Q: The target is a bacterial Knr4/Smi1-like domain-containing protein: MVFRKSVVVLARHLCRALCEEIIVKNIEDYIGGKLPSSYKQFLESHNERPQNDVVVLYLIDELIERNKTYETTKYAPGYINIGDDSGGSAFLLKLGENDPPVHVVGHGSMDPKYMELVSDSFIEWLKSGCKYDQ

The starting binder is a nanobody, numbered sequentially along its chain: DVQLQESGGGSVQAGGSLTLSCTASGLDVDKNWMGWYRQAPGKERELIATIFNDLPPIYKDSVQGRFIITRDNTGDNTKSTVTLQMNRLKPEDTAVYYCNTFDRDRGKDTWGQGTRVTVSS

Predicted structure:
Amino acid sequence: MVFRKSVVVLARHLCRALCEEIIVKNIEDYIGGKLPSSYKQFLESHNERPQNDVVVLYLIDELIERNKTYETTKYAPGYINIGDDSGGSAFLLKLGENDPPVHVVGHGSMDPKYMELVSDSFIEWLKSGCKYDQ
Amino acid sequence: DVQLQESGGGSVQAGGSLTLSCTASGLDVDKNWMGWYRQAPGKERELIATIFNDLPPIYKDSVQGRFIITRDNTGDNTKSTVTLQMNRLKPEDTAVYYCNTFDRDRGKDTWGQGTRVTVSS
Repeated sequence: MVFRKSVVVLARHLCRALCEEIIVKNIEDYIGGKLPSSYKQFLESHNERPQNDVVVLYLIDELIERNKTYETTKYAPGYINIGDDSGGSAFLLKLGENDPPVHVVGHGSMDPKYMELVSDSFIEWLKSGCKYDQ
Repeated sequence: DVQLQESGGGSVQAGGSLTLSCTASGLDVDKNWMGWYRQAPGKERELIATIFNDLPPIYKDSVQGRFIITRDNTGDNTKSTVTLQMNRLKPEDTAVYYCNTFDRDRGKDTWGQGTRVTVSS
């Protein structure tokens, strides 16, 4: 008996959804908090990335490694680093809120004292095309 | 062009409920956020609840668990109605509520004219 290709495609789709759920849980366990609902939905959408020449948002499977590299849990506890501008700035979201503000900070410090507000809402920032001036 | 028609609103006592409705036409449902913003006197307009396409809704923390947004798309994918059921209303919920659509591909907002909600003690 030969499995039909449509059955294989459906099985891969379900497996991918389950894998993403596990990946999100692993990220939350590593970072020590709940991802914002708006950010989790963005990560799970896969084809919802804004077109932007400056800001690069990390893929879901890069998040743990990127946050390890910049030591987010040490220097900015309660936040997650979601991307950078390839010019030394990191973008942060506060954990535990549904749709938190977006902040930016220099990679060299990652210190909450030096965070600057970029947008009052992650959704609003996405709608702007992840606009970042200055 | 997207057209919006809002309805609902009014005055209630604290603890009461109200329902707001917004129908958008001339949109591509697959490419659109729809939702509600509010603006209290002397404050900036804030997003309180939104739905992209048929994905799960996202709520501002201050309304989570009290407000319920639902979206009903008509069969030709060019018309959408969102309903905001507001429960356990507090005086702090007093504001003008605006329906909004946002076309992701065009980067374009469309705003309703606003609906006053007043919650008295």

A: Every structure and binding effect here comes from computation rather than experiment.

Q: Binder I58 rests against target S38, Q41 and I123, while binder R104 forms a salt bridge with target E48. Will I58W+R104W let the binder engage the target more strongly?

A: No, far less strongly, by prediction, and no reliable pose emerges. Tryptophan may crowd position 58 and cannot keep the salt bridge, but either substitution could be responsible.

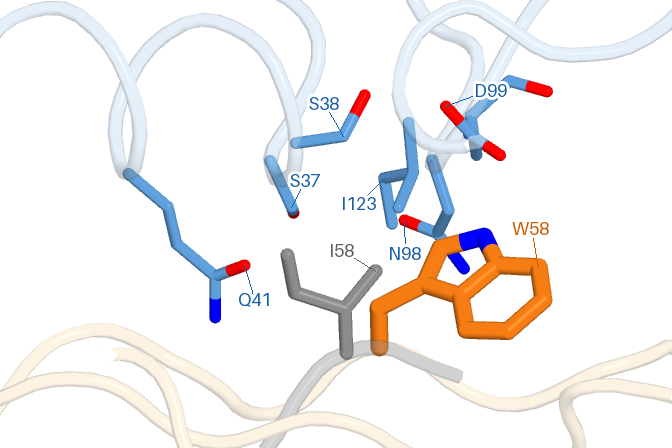
I58W near target S38, Q41 and I123, with the old side chain gray, the new one orange and target residues blue. Dashes in these pictures mark polar contacts in a single prediction; the description keeps to bonds found in a majority of the models.

Q: In CDR2, T50 grazes target I123 and F52 lies against target E48. So if I introduce T50K+F52W, does binding go down?

A: Yes, predicted binding drops sharply, leaving the pose uncertain. A buried charge or an oversized ring could explain it.

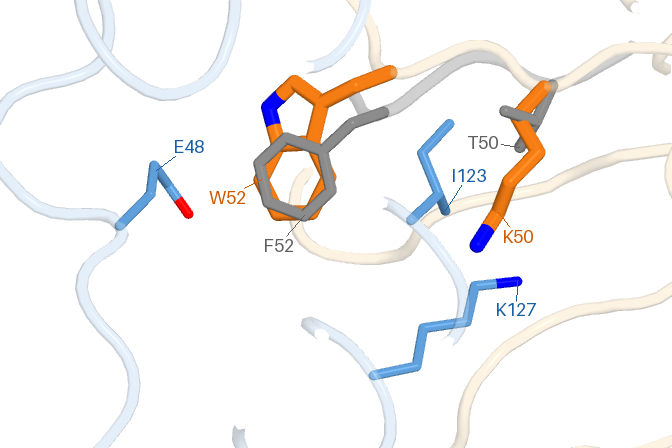
T50K+F52W overlaid on the current lead's pose, beside target E48, I123 and K127.

Q: F102 in CDR3 leans on target K127. What would you expect from F102L?

A: Expect much weaker binding, likely. No convincing complex forms, perhaps because leucine lacks a flat face for the lysine's chain to lie along.

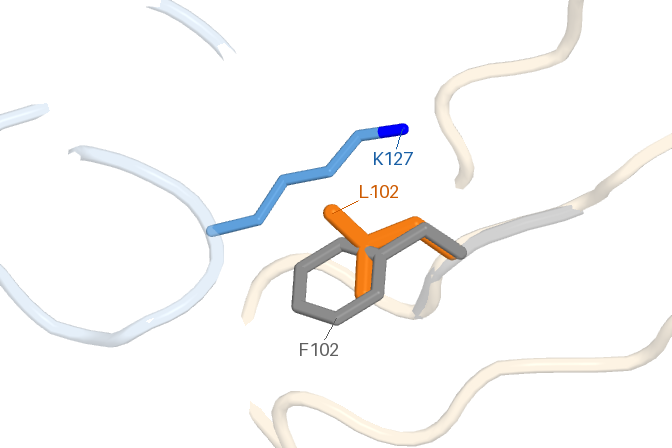
F102L overlaid on the current lead's pose, beside target K127.

Q: Back to binder I58, against target S38, Q41 and I123, and binder R104, paired with target E48. True or false: I58E+R104K binds less tightly than the current lead.

A: True, it is predicted to bind far less tightly, with no dependable pose. Lysine keeps the positive charge, so glutamate beside a hydrophobic residue is the likelier culprit, though neither substitution is isolated.

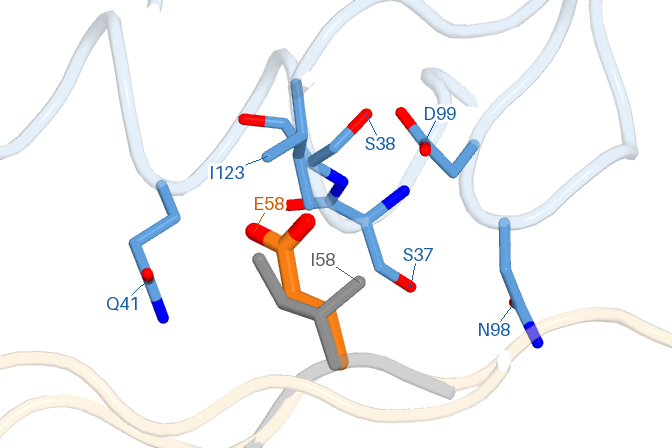
I58E overlaid on the current lead's pose, near target S38, Q41 and I123.

Q: Gain, loss or no change from F102K, replacing the ring against target K127?

A: A large predicted loss. The binder finds no settled position, plausibly because it trades aromatic packing for a repelling positive charge.

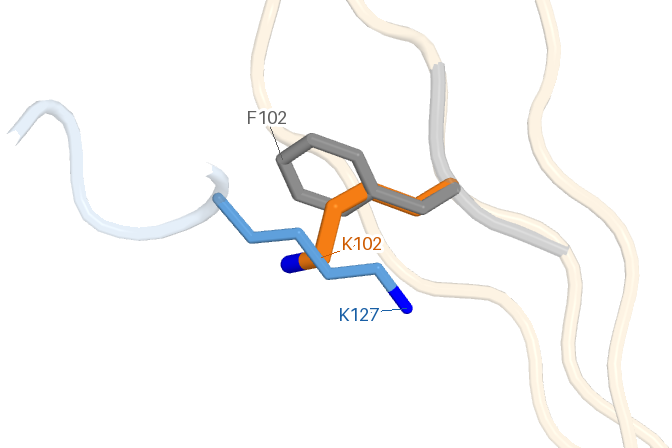
F102K overlaid on the current lead's pose, beside target K127.

Q: Binder F52 and R104 both contact target E48. Does F52Y+R104G show enhanced affinity over the current lead?

A: No, computed affinity is greatly diminished, and the pose is unreliable. Glycine cannot form the salt bridge and may loosen CDR3, though the tyrosine could also contribute.

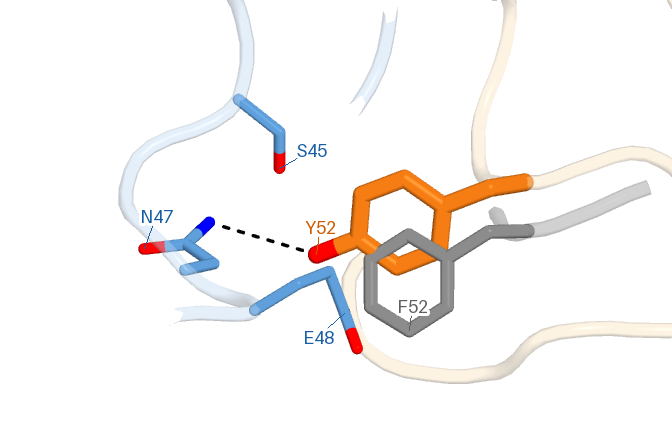
F52Y near target S45, N47 and E48.

Q: The backbone of P56 in CDR2 hydrogen-bonds to target Q41, and binder F102 meets target K127. Will P56I+F102Y strengthen engagement?

A: No, modelled engagement is far weaker, without a trustworthy pose. Both substitutions add bulk, which either site may be unable to accommodate.

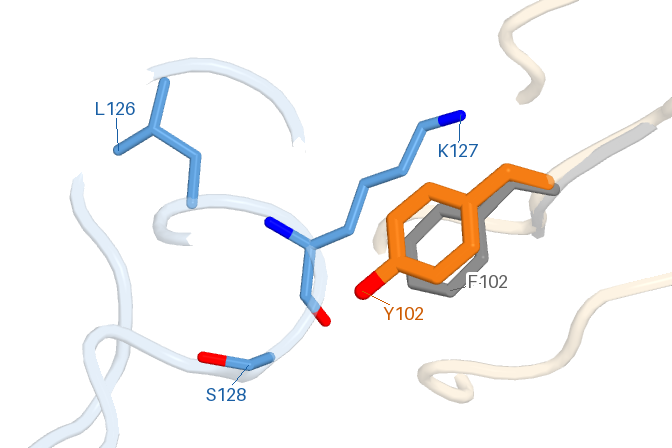
F102Y overlaid on the current lead's pose, near target L126, K127 and S128.

Q: Y59 in CDR2 makes a backbone hydrogen bond to target N98. So if I introduce Y59K, does binding go down?

A: No, predicted binding holds steady, and the starting design remains the current lead. The bond survives, presumably because it needs no particular side chain. Binder K60 also gains a hydrogen bond to the backbone of target D120, without evident benefit.

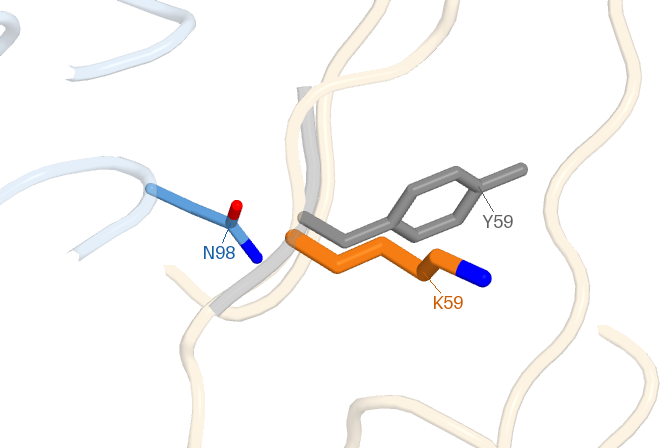
Y59K beside target N98.

Q: N100 in CDR3 only brushes target K127. What would you expect from N100G?

A: Expect much weaker binding, likely, with no clear pose. So faint a contact doesn't explain that; glycine may make the loop too flexible.

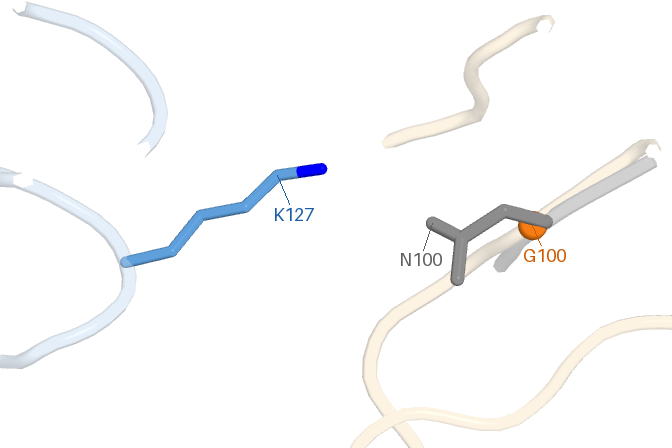
N100G overlaid on the current lead's pose, beside target K127.

Q: G107 in CDR3 has no lasting contact with the target. True or false: G107R binds less tightly than the current lead.

A: False; it is predicted to bind more tightly. The arginine hydrogen-bonds to the backbone of target S128, probably spanning a gap that glycine cannot. This mutant becomes the current lead.

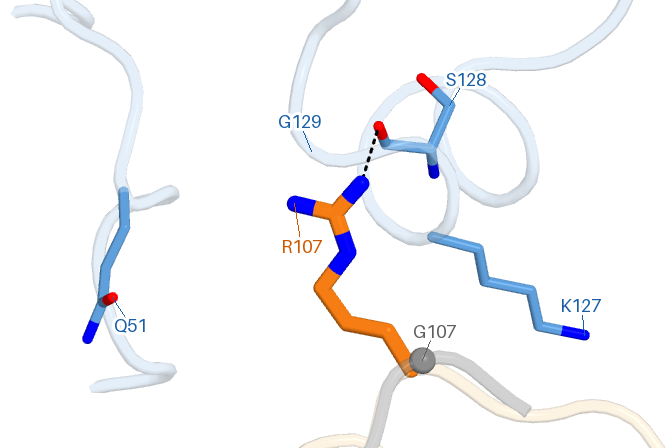
G107R near target Q51, K127, S128 and G129.

Q: D109, also in CDR3, makes no consistent target contact. Gain, loss or no change from D109E?

A: A predicted loss, so aspartate stays. The glutamate forms a salt bridge with target K127, and binder N100 gains a hydrogen bond to that lysine. However, the longer acid also approaches target E124, and repulsion may outweigh those gains.

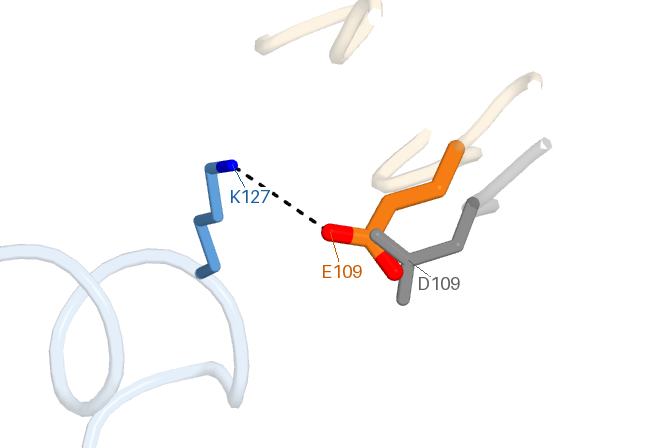
D109E beside target K127.

Q: Binder P56 holds target Q41 through its backbone. Will P56Y let the binder engage more strongly?

A: No, far less strongly in the prediction, which yields no firm pose. A large ring may not fit where the backbone comes so close to the target.

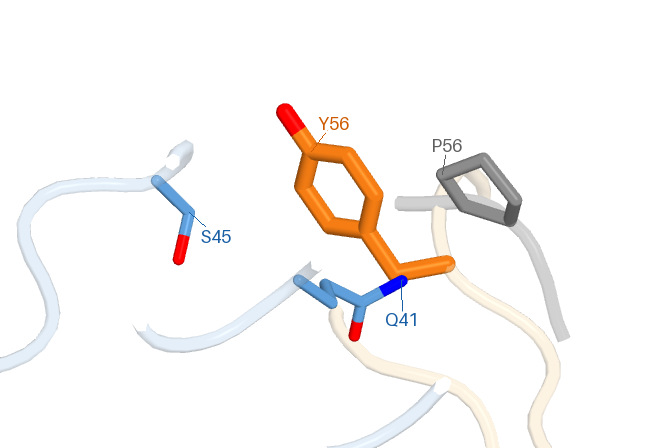
P56Y overlaid on the current lead's pose, near target Q41 and S45.

Q: W33 in CDR1 presses against target K127. Will W33D make engagement stronger?

A: Yes, predicted engagement is stronger, and W33D joins G107R in the current lead. The aspartate has no persistent target contact, so contacts don't explain the gain. Less crowding or longer-range attraction to the lysine might.

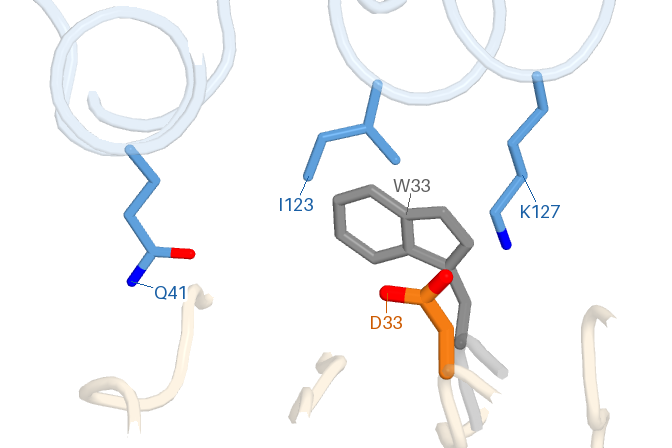
W33D near target Q41, I123 and K127.

Q: Binder F102 still sits against target K127. So if I introduce F102M, does binding go down?

A: Yes, computed binding drops steeply, although methionine keeps the contact and binder D33 gains a salt bridge to the same lysine. That suggests the ring's shape or rigidity matters beyond merely touching it.

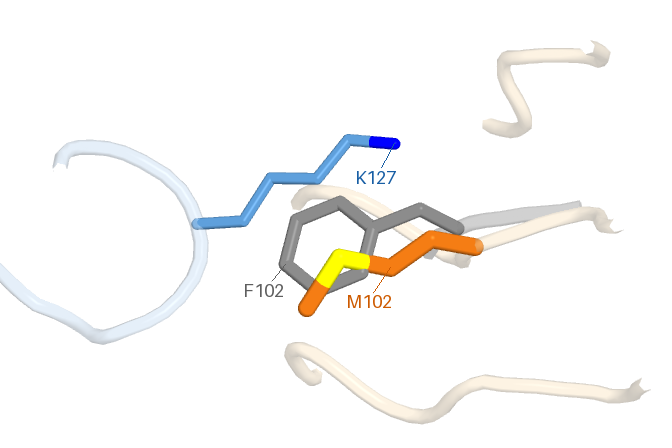
F102M beside target K127.

Q: K31 in CDR1 has no stable target contact, and binder P56 has its backbone bond to target Q41. What would you expect from K31N+P56A?

A: Expect stronger binding, probably, and both are carried forward. Binder N31 still lacks a regular partner, while A56 keeps the backbone bond. Alanine may ease the local fit, or losing a positive charge may help; their contributions can't be separated.

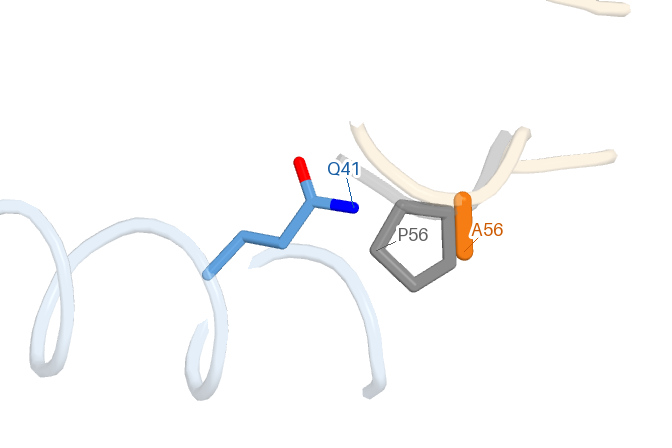
P56A beside target Q41.

Q: Binder I58 nestles among target S38, Q41 and I123. True or false: I58T binds less tightly than the current lead.

A: True, far less tightly by prediction, with no credible pose. Threonine is smaller and more polar, so it probably fills this patch poorly. A need for isoleucine's size and hydrophobicity would also fit the tryptophan and glutamate mutants.

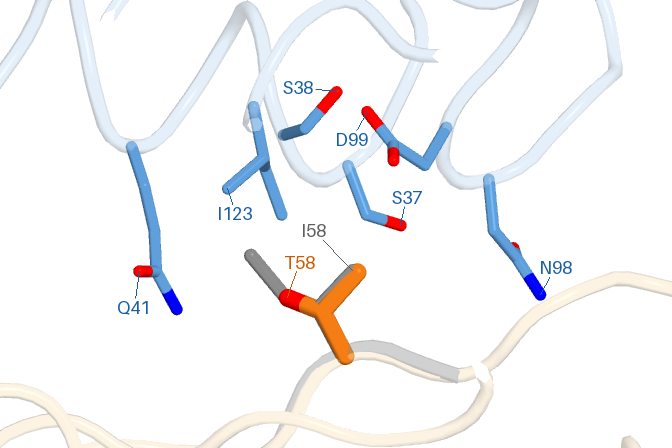
I58T overlaid on the current lead's pose, near target S38, Q41 and I123.

Q: Binder D109 now lightly touches target K127. Gain, loss or no change from D109E in this background?

A: Essentially no predicted change, so it isn't kept. The salt bridge to target K127 again comes with proximity to target E124, and the two may cancel. Given the earlier loss, the balance seems to depend on the surrounding residues.

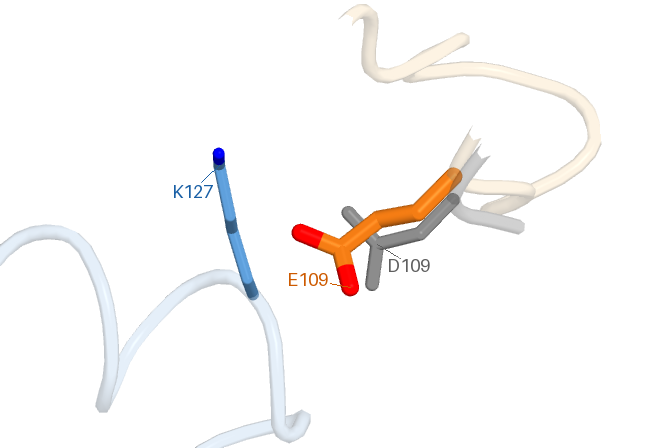
D109E beside target K127.

Q: Binder R104 still pairs with target E48. Does R104L show enhanced affinity over the current lead?

A: No, modelled affinity is greatly diminished. Leucine loses the salt bridge and finds no steady contact in its place. That charge pair is probably important, consistent with the earlier double mutants that replace this arginine.

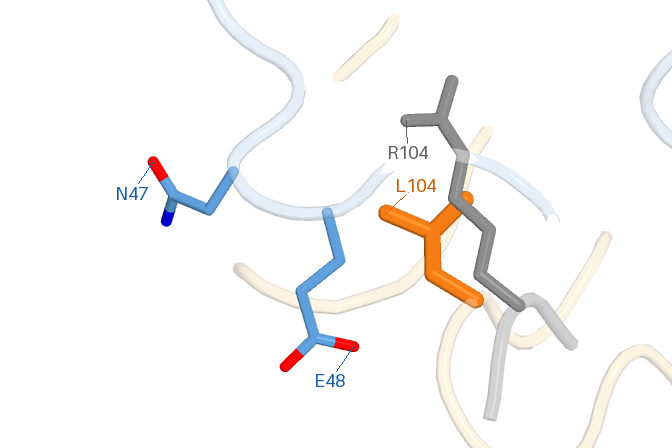
R104L near target N47 and E48.

Q: Which design comes out best overall?

A: The one carrying K31N+W33D+P56A+G107R. It is predicted to bind far better than the start, with moderate confidence in its interface: DVQLQESGGGSVQAGGSLTLSCTASGLDVDNNDMGWYRQAPGKERELIATIFNDLAPIYKDSVQGRFIITRDNTGDNTKSTVTLQMNRLKPEDTAVYYCNTFDRDRRKDTWGQGTRVTVSS

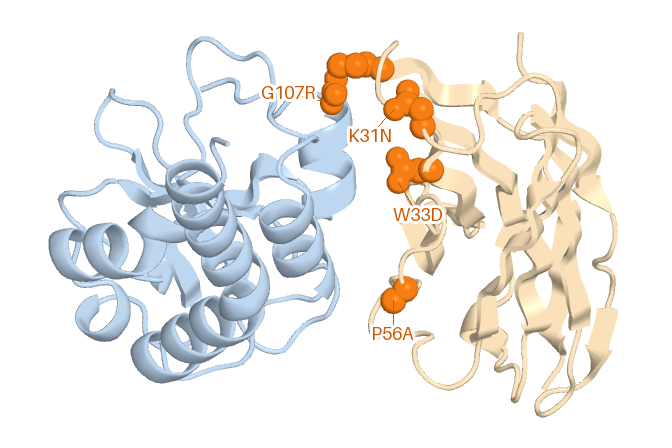
The final complex, with the target pale blue, the binder pale orange and the side chains that differ from the start as orange spheres.

Q: What does this target want from a binder?

A: The predictions favor three binder anchors: a medium-sized hydrophobic I58 against target S38, Q41 and I123, an aromatic F102 against target K127, and a positive R104 paired with target E48. They also favor arginine at binder position 107, which in the final model hydrogen-bonds to the backbone of target L126 and K127. On the binder, aspartate is preferred to tryptophan at 33, and a compact residue suits 56.

Binder positions 56 and 59 supply backbone bonds to target Q41 and N98. The framework makes contacts too, though no mutant tests them: Y37 with target E124 and K127, L47 with target I123, and D61 and Q64 with target N98.

The predictions disfavor replacing the anchors, putting a large ring at 56 or glycine at 100, and they give no reward for lengthening the acid at 109 toward target E124. An added salt bridge to target K127 does not by itself ensure better predicted binding.